# Mutating a minibinder against a YaaL family protein

The target is a YaaL family protein from an uncultured Eubacterium species, possibly a single domain of it. The binding site is a largely helical surface that mixes hydrophobic side chains with acidic residues and glutamines.

Target sequence: MSNFFFHPKSQTMAQLLVDAIDHTKLEIDTAYRNFEHALEPDLIDCYIYQLQSAQMRYQFLLNCAKKDANTHIKR

Starting minibinder, 90 residues: MEEEEEIVFRVKGKMVFRVPKGKSPLQILTDIFRYFWNNTPFPEAIKASRYIRDSKVKILEEEDEEKKMELIEELLEVIMEEIEEEEEEE

Folding the sequences together gives this model.
Amino acid sequence: MSNFFFHPKSQTMAQLLVDAIDHTKLEIDTAYRNFEHALEPDLIDCYIYQLQSAQMRYQFLLNCAKKDANTHIKR
Amino acid sequence: MEEEEEIVFRVKGKMVFRVPKGKSPLQILTDIFRYFWNNTPFPEAIKASRYIRDSKVKILEEEDEEKKMELIEELLEVIMEEIEEEEEEE
């Protein structure tokens, strides 16, 4: 059996979503750690803004993943 | 494990937060930040982060460990009041 497998667009997008979600989780975790250790008010603000941006991206990516899962429900 | 000692924070007699005993005020503050950020709707979480930021600055300036803990209690009181007001408007 030597057939070529073409990846469906949805699986390619699904892998990109998983990778992006994982990267965003690491960004969030890093922001918390950096917040804990920050001693300067401006730096504390920087990490809080980083967290806000990453959390919004995370939520957006999760919503994208939910829509992708819903398109596989046929009946 | 029969019991683990915990520090319990209360607002108006209601338990609002728990941490294991032995954490520093700054560690507790970071745990509070993580908790509310993960468990509060986004607009309220943004407001909570502002109060958390101000509390961290005050805690860093404070030398008395008991007063640092009082600052954490004041923070939780403010956050809980702010979240309740936003729920009423919606």

On the target, one helix contributes Tyr32, Phe35 and Glu36 to the site, a loop adds Ala38 and Leu39, and a helical stretch from Pro41 to Gln59 supplies much of the rest. The binder faces this surface with its helices 1 and 2.

Every structure and binding outcome here is a computational prediction, not a measurement. Each variant is made from, and compared with, the baseline, meaning the best design so far. Mutations are always in the binder.

## Arg50Asn + Leu60Val

Q: In helix 2, Arg50 has no steady contact with the target, while Leu60 rests on target Leu39. Is the binder predicted to be worse than the starting design after Arg50Asn + Leu60Val?

A: No, it is predicted to bind better, and it becomes the baseline. Asn50 hydrogen-bonds to target Gln52, and Val60 meets target Leu39, Pro41 and Ile44. The new polar contact or the snugger hydrophobic fit could be responsible, but the two are not tested separately.

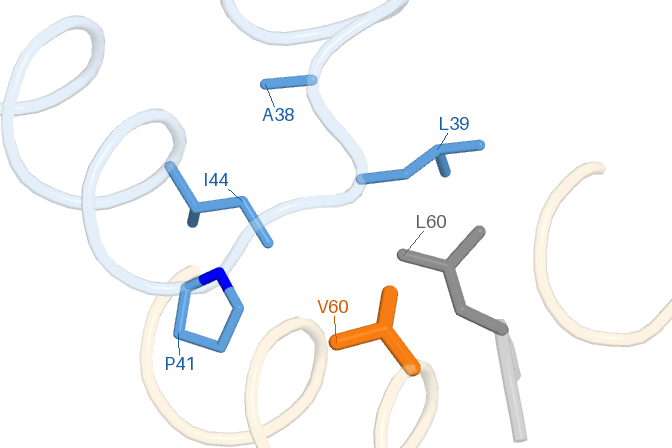
Leu60Val beside target Ala38, Leu39, Pro41 and Ile44, with the old side chain gray, the new one orange and target residues blue. These views use one predicted model apiece and draw its polar contacts as dashes; the text counts only contacts that most of the models share.

## Trp37Phe

Q: Trp37, in helix 1, lies against target Tyr32, Leu51 and Gln55. In your opinion, does Trp37Phe push the predicted affinity up or down?

A: Up, and the mutation is carried forward. Phe37 contacts target Leu51, Gln52 and Gln55, with a backbone hydrogen bond to Gln55. Binder Thr30 and Phe33 also gain contacts, so the smaller ring may let the helix settle more closely.

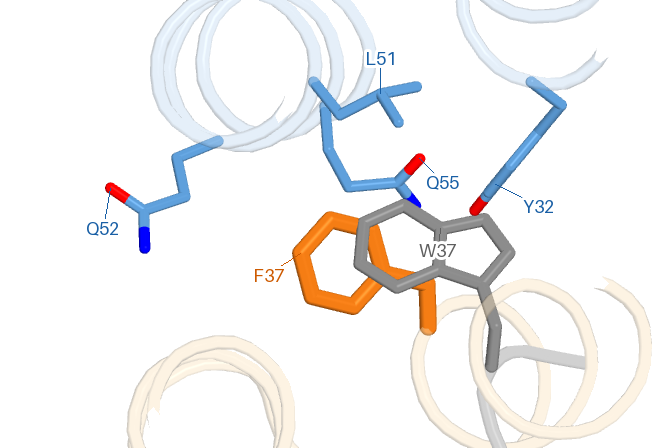
Trp37Phe among target Tyr32, Leu51, Gln52 and Gln55.

## Gln27Tyr + Phe37Ile

Q: In helix 1, Gln27 hydrogen-bonds to target Glu36, and Phe37 covers target Leu51, Gln52 and Gln55. True or false: Gln27Tyr + Phe37Ile is predicted to bind less tightly than the baseline.

A: True, far less tightly. Tyr27 touches target Glu36 without the hydrogen bond, and Ile37 retains only target Gln55. A branched side chain probably cannot span the surface that the ring covers, although either mutation could contribute.

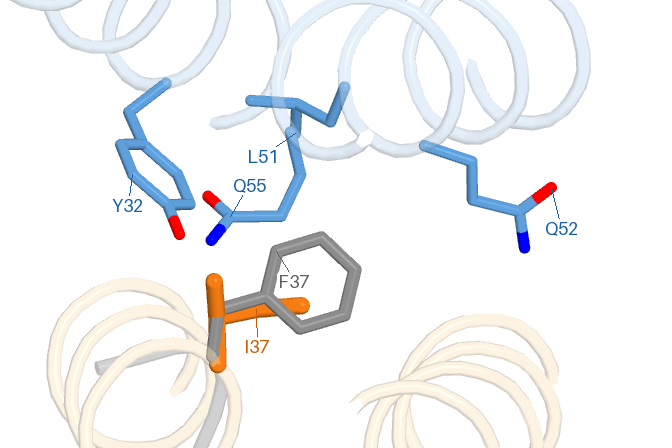
Phe37Ile with target Tyr32, Leu51, Gln52 and Gln55.

## Arg53His + Lys56Met

Q: In helix 2, Arg53 forms a salt bridge with target Asp45 and touches target Ile48. Lys56 hydrogen-bonds to the target backbone at Phe35, Glu36 and Ala38. What's the verdict on Arg53His + Lys56Met?

A: Unfavourable, with far weaker predicted binding. No reliable bound arrangement emerges, so there are no new contacts to interpret. Histidine is shorter than arginine and mostly neutral, and methionine's side chain donates no hydrogen bonds, so both polar anchors are plausibly lost.

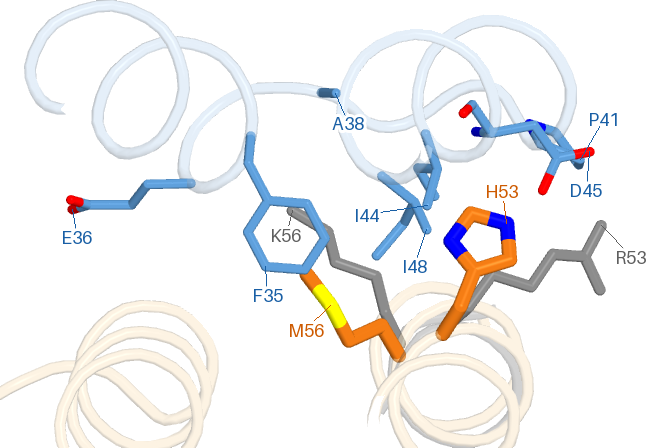
Arg53His + Lys56Met laid onto the baseline's pose, near target Phe35, Glu36, Ala38, Asp45 and Ile48.

## Phe37Val

Q: The Phe37 ring in helix 1 sits against target Leu51, Gln52 and Gln55. Is Phe37Val predicted to be a gain-of-affinity mutation?

A: No, it sharply reduces computed affinity. Val37 loses those partners and only grazes target Tyr32. This single mutation shows that the position matters, most likely because a large side chain is needed to reach across to the target helix.

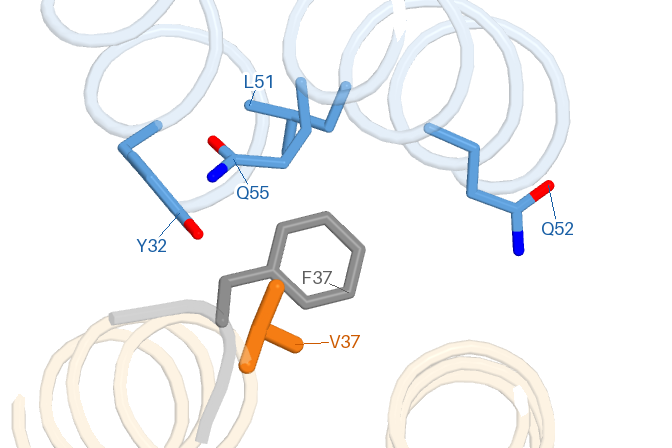
Phe37Val facing target Tyr32, Leu51, Gln52 and Gln55.

## Ile46Glu + Ile52Ala

Q: In helix 2, Ile46 leans on target Gln52, and binder Ile52 brushes target Phe35. How does Ile46Glu + Ile52Ala fare compared with the baseline?

A: It is predicted to fare far worse, and its placement on the target is uncertain. Glutamate may bring a charge into a partly buried spot, while alanine may remove packing that supports the binder's fold. Neither explanation is isolated here.

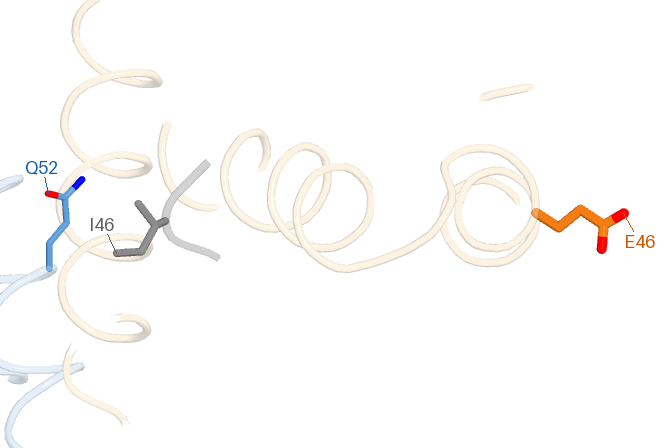
Ile46Glu near target Gln52, with the variant laid onto the baseline's pose.

## Phe33Leu + Val57Lys

Q: Phe33, in helix 1, nestles among target Tyr32, Phe35, Ile48 and Leu51. Val57, in helix 2, hardly reaches target Ile44. Is the binder expected to be worse than the baseline after Phe33Leu + Val57Lys?

A: No, it is expected to bind better, and both mutations join the baseline. Leu33 keeps the same hydrophobic partners. Lys57 lies along target Pro41 and Ile44 and forms a salt bridge with target Asp45. Binder Arg53 gains a hydrogen bond to target Tyr49, though Phe37 loses its backbone hydrogen bond and its contact with target Gln52. The added charge pair is an attractive explanation, but leucine may also fit better.

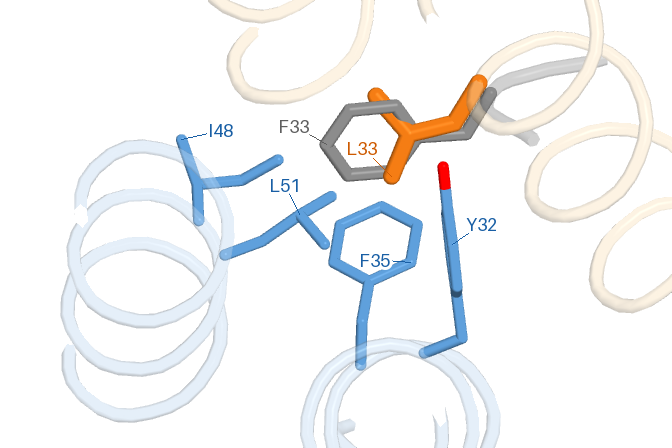
Phe33Leu among target Tyr32, Phe35, Ile48 and Leu51.

## Gln27Lys + Arg34Lys

Q: In helix 1, Gln27 now only skims target Glu36, and Arg34 rests on target Tyr32. Would you say Gln27Lys + Arg34Lys moves the modelled affinity up or down?

A: Neither direction, it seems, so the baseline stays. Lys27 contacts target Glu36 and Lys34 keeps target Tyr32, while binder Thr30 loses target Phe35. These long, polar side chains appear to do much the same job as the old ones.

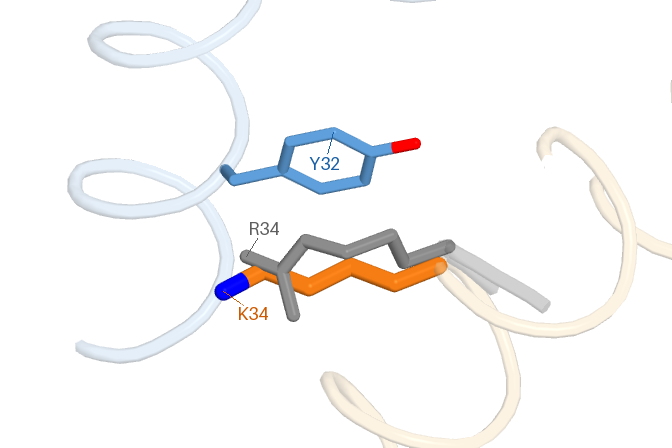
Arg34Lys beside target Tyr32.

## Phe37Lys + Phe42Tyr

Q: Phe37, in helix 1, contacts target Leu51 and Gln55. Phe42, in helix 2, contacts target Gln55, Met56 and Gln59. True or false: Phe37Lys + Phe42Tyr is computed to bind less tightly than the baseline.

A: True, and by a wide margin. Lys37 shifts to target Ile28 and Tyr32, while Tyr42 keeps target Met56 and Gln59 but loses Gln55. The result fits a need for a ring at binder position 37, though the tyrosine may share the blame.

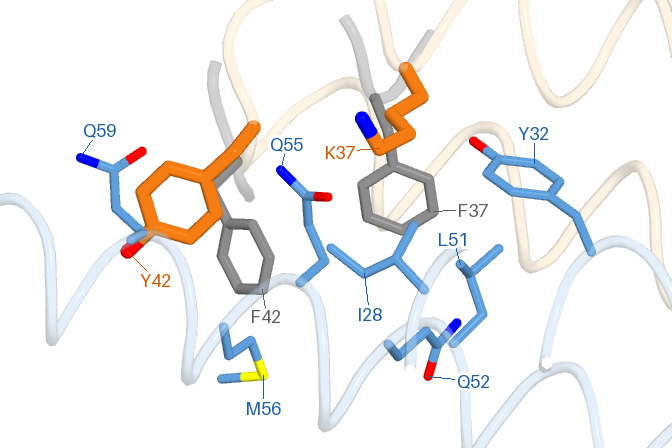
Phe37Lys + Phe42Tyr with target Ile28, Tyr32, Leu51, Gln55, Met56 and Gln59.

## Arg34Lys

Q: Arg34, in helix 1, lies against target Tyr32. What's the verdict on Arg34Lys alone?

A: Neutral. Predicted binding is essentially unchanged, and the baseline keeps arginine. Lys34 still meets target Tyr32, presumably because either side chain can lay its hydrocarbon stem along the ring. Binder Thr30 again loses target Phe35, at no evident cost.

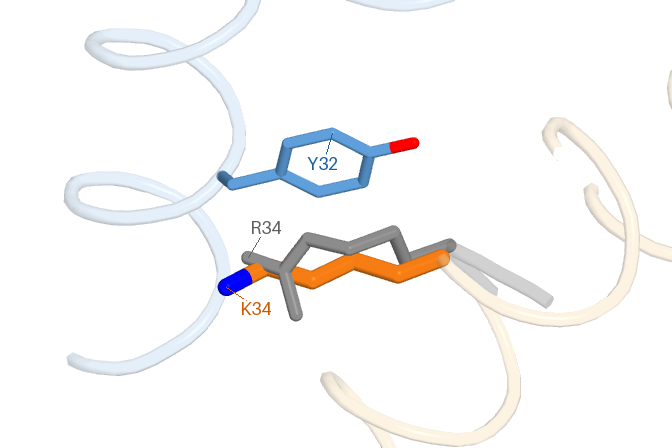
Arg34Lys next to the ring of target Tyr32.

## Arg34Lys + Ile46Val

Q: Arg34 in helix 1 touches target Tyr32, and Ile46 in helix 2 touches target Gln52. Does Arg34Lys + Ile46Val bring a predicted gain in affinity?

A: No, computed affinity is about the same, and neither mutation is kept. Lys34 holds its contact, while the shorter Val46 only just reaches target Gln52. Close packing there seems to contribute little.

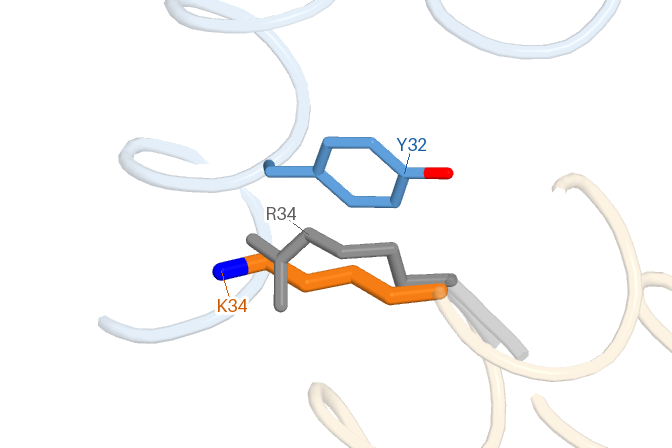
Arg34Lys in the double variant, with target Tyr32.

## Leu26Arg + Thr30Ile

Q: In helix 1, Leu26 grazes target Leu39, and Thr30 sits against target Tyr32, Phe35 and Glu36. Could you briefly describe how Leu26Arg + Thr30Ile fares compared with the baseline?

A: It is predicted to fare about equally and is not adopted. Arg26 rests on target Leu39, Ile30 keeps threonine's partners, and binder Ser49 picks up target Ile48. Extra contact does not necessarily improve predicted binding.

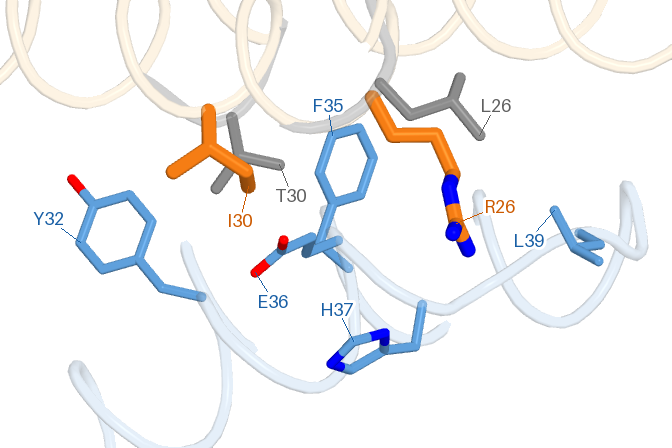
Leu26Arg + Thr30Ile near target Tyr32, Phe35, Glu36, His37 and Leu39.

## Thr30Lys + Lys57Arg

Q: Thr30, in helix 1, touches target Tyr32, Phe35 and Glu36. Lys57, in helix 2, lies along target Pro41 and Ile44 and pairs with target Asp45. Does Thr30Lys + Lys57Arg make a worse predicted binder than the baseline?

A: No, it is modelled to bind about the same, and the baseline stands. Lys30 gives up target Phe35 but forms a salt bridge with target Glu36, perhaps an even trade. Arg57 reproduces lysine's contacts, as suits another long, positive side chain.

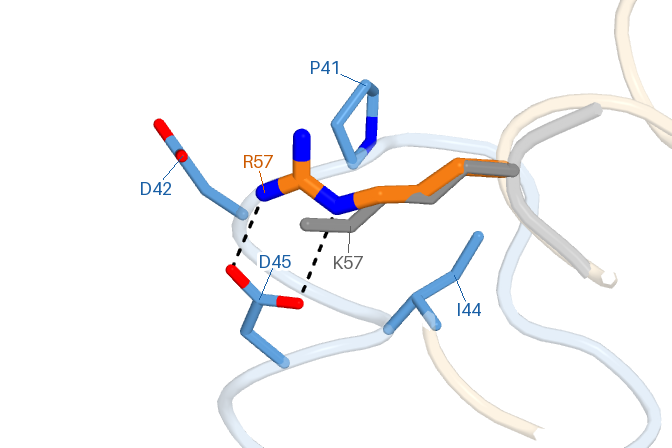
Lys57Arg beside target Pro41, Asp42, Ile44 and Asp45.

## Thr30Phe + Lys56Arg

Q: Thr30, in helix 1, meets target Tyr32, Phe35 and Glu36. Lys56, in helix 2, bonds to the target backbone at Phe35, Glu36 and Ala38. Do you think Thr30Phe + Lys56Arg pushes predicted affinity up or down?

A: Down, a long way. Arg56 leaves the backbone bonds and pairs with target Asp45, while binder Arg53 loses its own bridge to that residue. Phe30 lacks the contact with target Glu36, and binder Leu33 loses target Tyr32 and Ile48. Arginine's broad tip may not fit where lysine's compact amino group does, although the bulky Phe30 could also disturb the interface.

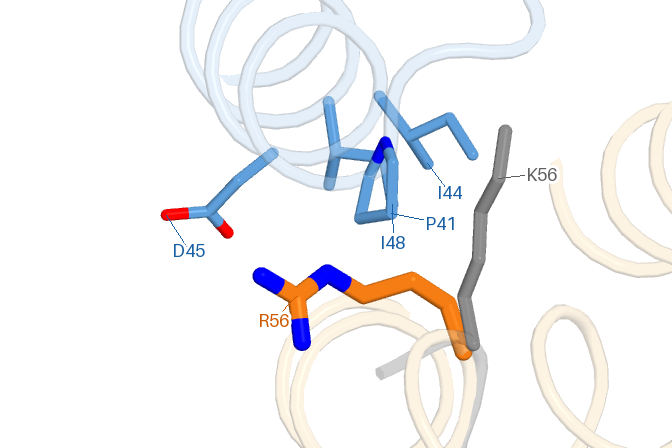
Lys56Arg near target Pro41, Ile44, Asp45 and Ile48, with the baseline binder laid onto the new pose.

## Gln27Lys

Q: Gln27, in helix 1, makes glancing contact with target Glu36. True or false: Gln27Lys is predicted to bind less tightly than the baseline.

A: False; predicted binding is roughly equal, and glutamine stays. Lys27 does form a salt bridge with target Glu36. The pair probably lies at the rim of the interface, where water competes for both charges and leaves little net benefit.

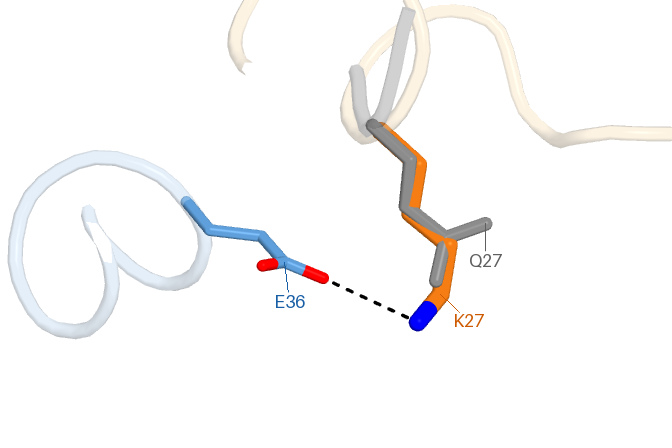
Gln27Lys beside target Glu36.

## Gln27Met + Ile46Val

Q: Gln27 in helix 1 skims target Glu36, and Ile46 in helix 2 leans on target Gln52. What's the verdict on Gln27Met + Ile46Val?

A: Neutral, with similar computed binding and no change of baseline. Met27 and Val46 each touch the same partner only lightly. Binder position 27 seems to accept neutral polar, positive and nonpolar side chains.

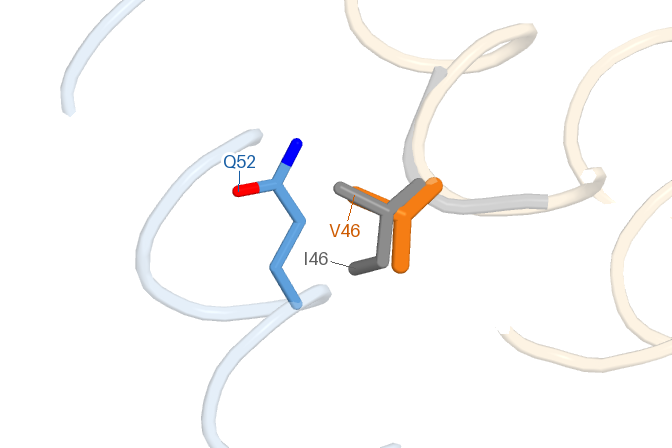
Ile46Val in the double variant, beside target Gln52.

## Ile46Val

Q: Ile46, in helix 2, rests on target Gln52. Is Ile46Val alone a gain-of-affinity mutation in the predictions?

A: No, predicted affinity is about unchanged, and isoleucine is retained. Val46 makes only faint contact with target Gln52. As in the paired variants, removing a carbon while keeping the side chain hydrophobic appears harmless.

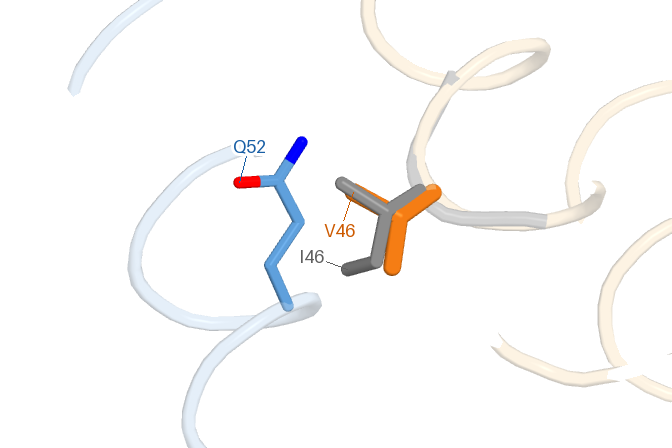
Ile46Val next to target Gln52.

## Lys14Glu + Lys56Leu

Q: Lys14, in strand 2, has no steady target contact. Lys56, in helix 2, lies against target Phe35 and Ile44 and bonds to the target backbone at Phe35, Glu36 and Ala38. Briefly, how does Lys14Glu + Lys56Leu fare compared with the baseline?

A: It is predicted to fare far worse. Leu56 contacts target Phe35, Ile44 and Ile48, but its side chain cannot hydrogen-bond. Binder Leu26 gains contacts while Thr30, Leu33 and Ile46 lose some, suggesting a shifted interface. The missing backbone bonds are the likelier cause, though an effect of Lys14Glu cannot be excluded.

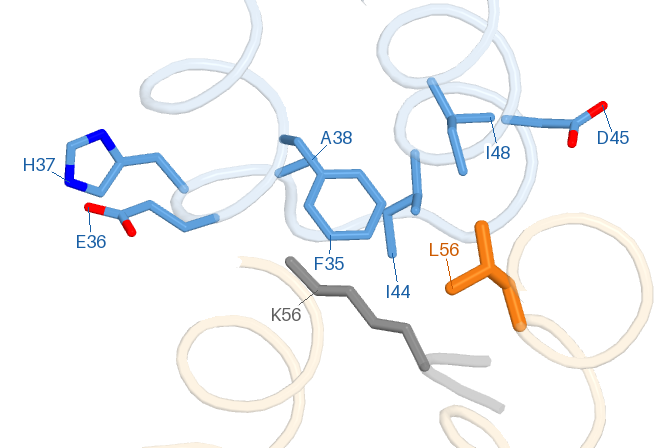
Lys56Leu near target Phe35, Glu36, Ala38, Ile44 and Ile48.

## The best design and what the target wants

The best design is Phe33Leu + Trp37Phe + Arg50Asn + Val57Lys + Leu60Val. It is predicted to bind far better than the starting design, and its interface is modelled with confidence.

Final sequence: MEEEEEIVFRVKGKMVFRVPKGKSPLQILTDILRYFFNNTPFPEAIKASNYIRDSKKKIVEEEDEEKKMELIEELLEVIMEEIEEEEEEE

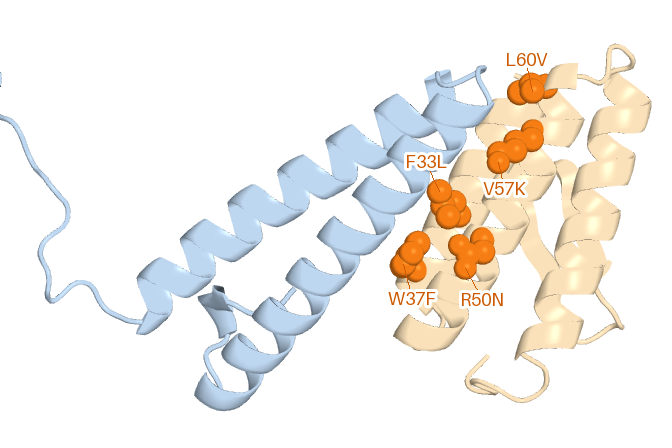
The final complex, with the target pale blue, the binder pale orange and side chains that differ from the start as orange spheres.

The predictions favor a hydrophobic core, with binder Leu33 among target Tyr32, Phe35, Ile48 and Leu51, and binder Phe37 on target Leu51 and Gln55. Position 37 has the clearest evidence: phenylalanine beats tryptophan, and valine is far worse, as are the double variants carrying isoleucine or lysine. At either end of the site, binder Phe42 covers target Met56 and binder Val60 covers target Leu39.

Along helix 2, they favor well-placed polar groups. Binder Lys56 bonds to the target backbone where a helix ends, and every variant replacing it does far worse, even with arginine, though each carries a second mutation. Long, positive side chains at binder positions 53 and 57 complement target Asp45, while the small, polar Ser49 and Asn50 hydrogen-bond to target Gln52.

Binder positions 26, 27, 30 and 34 tolerate some changes without predicted gain, and position 46 accepts valine. The predictions argue against removing the ring at 37, replacing Lys56, or combining a negative charge at 46 with alanine at 52.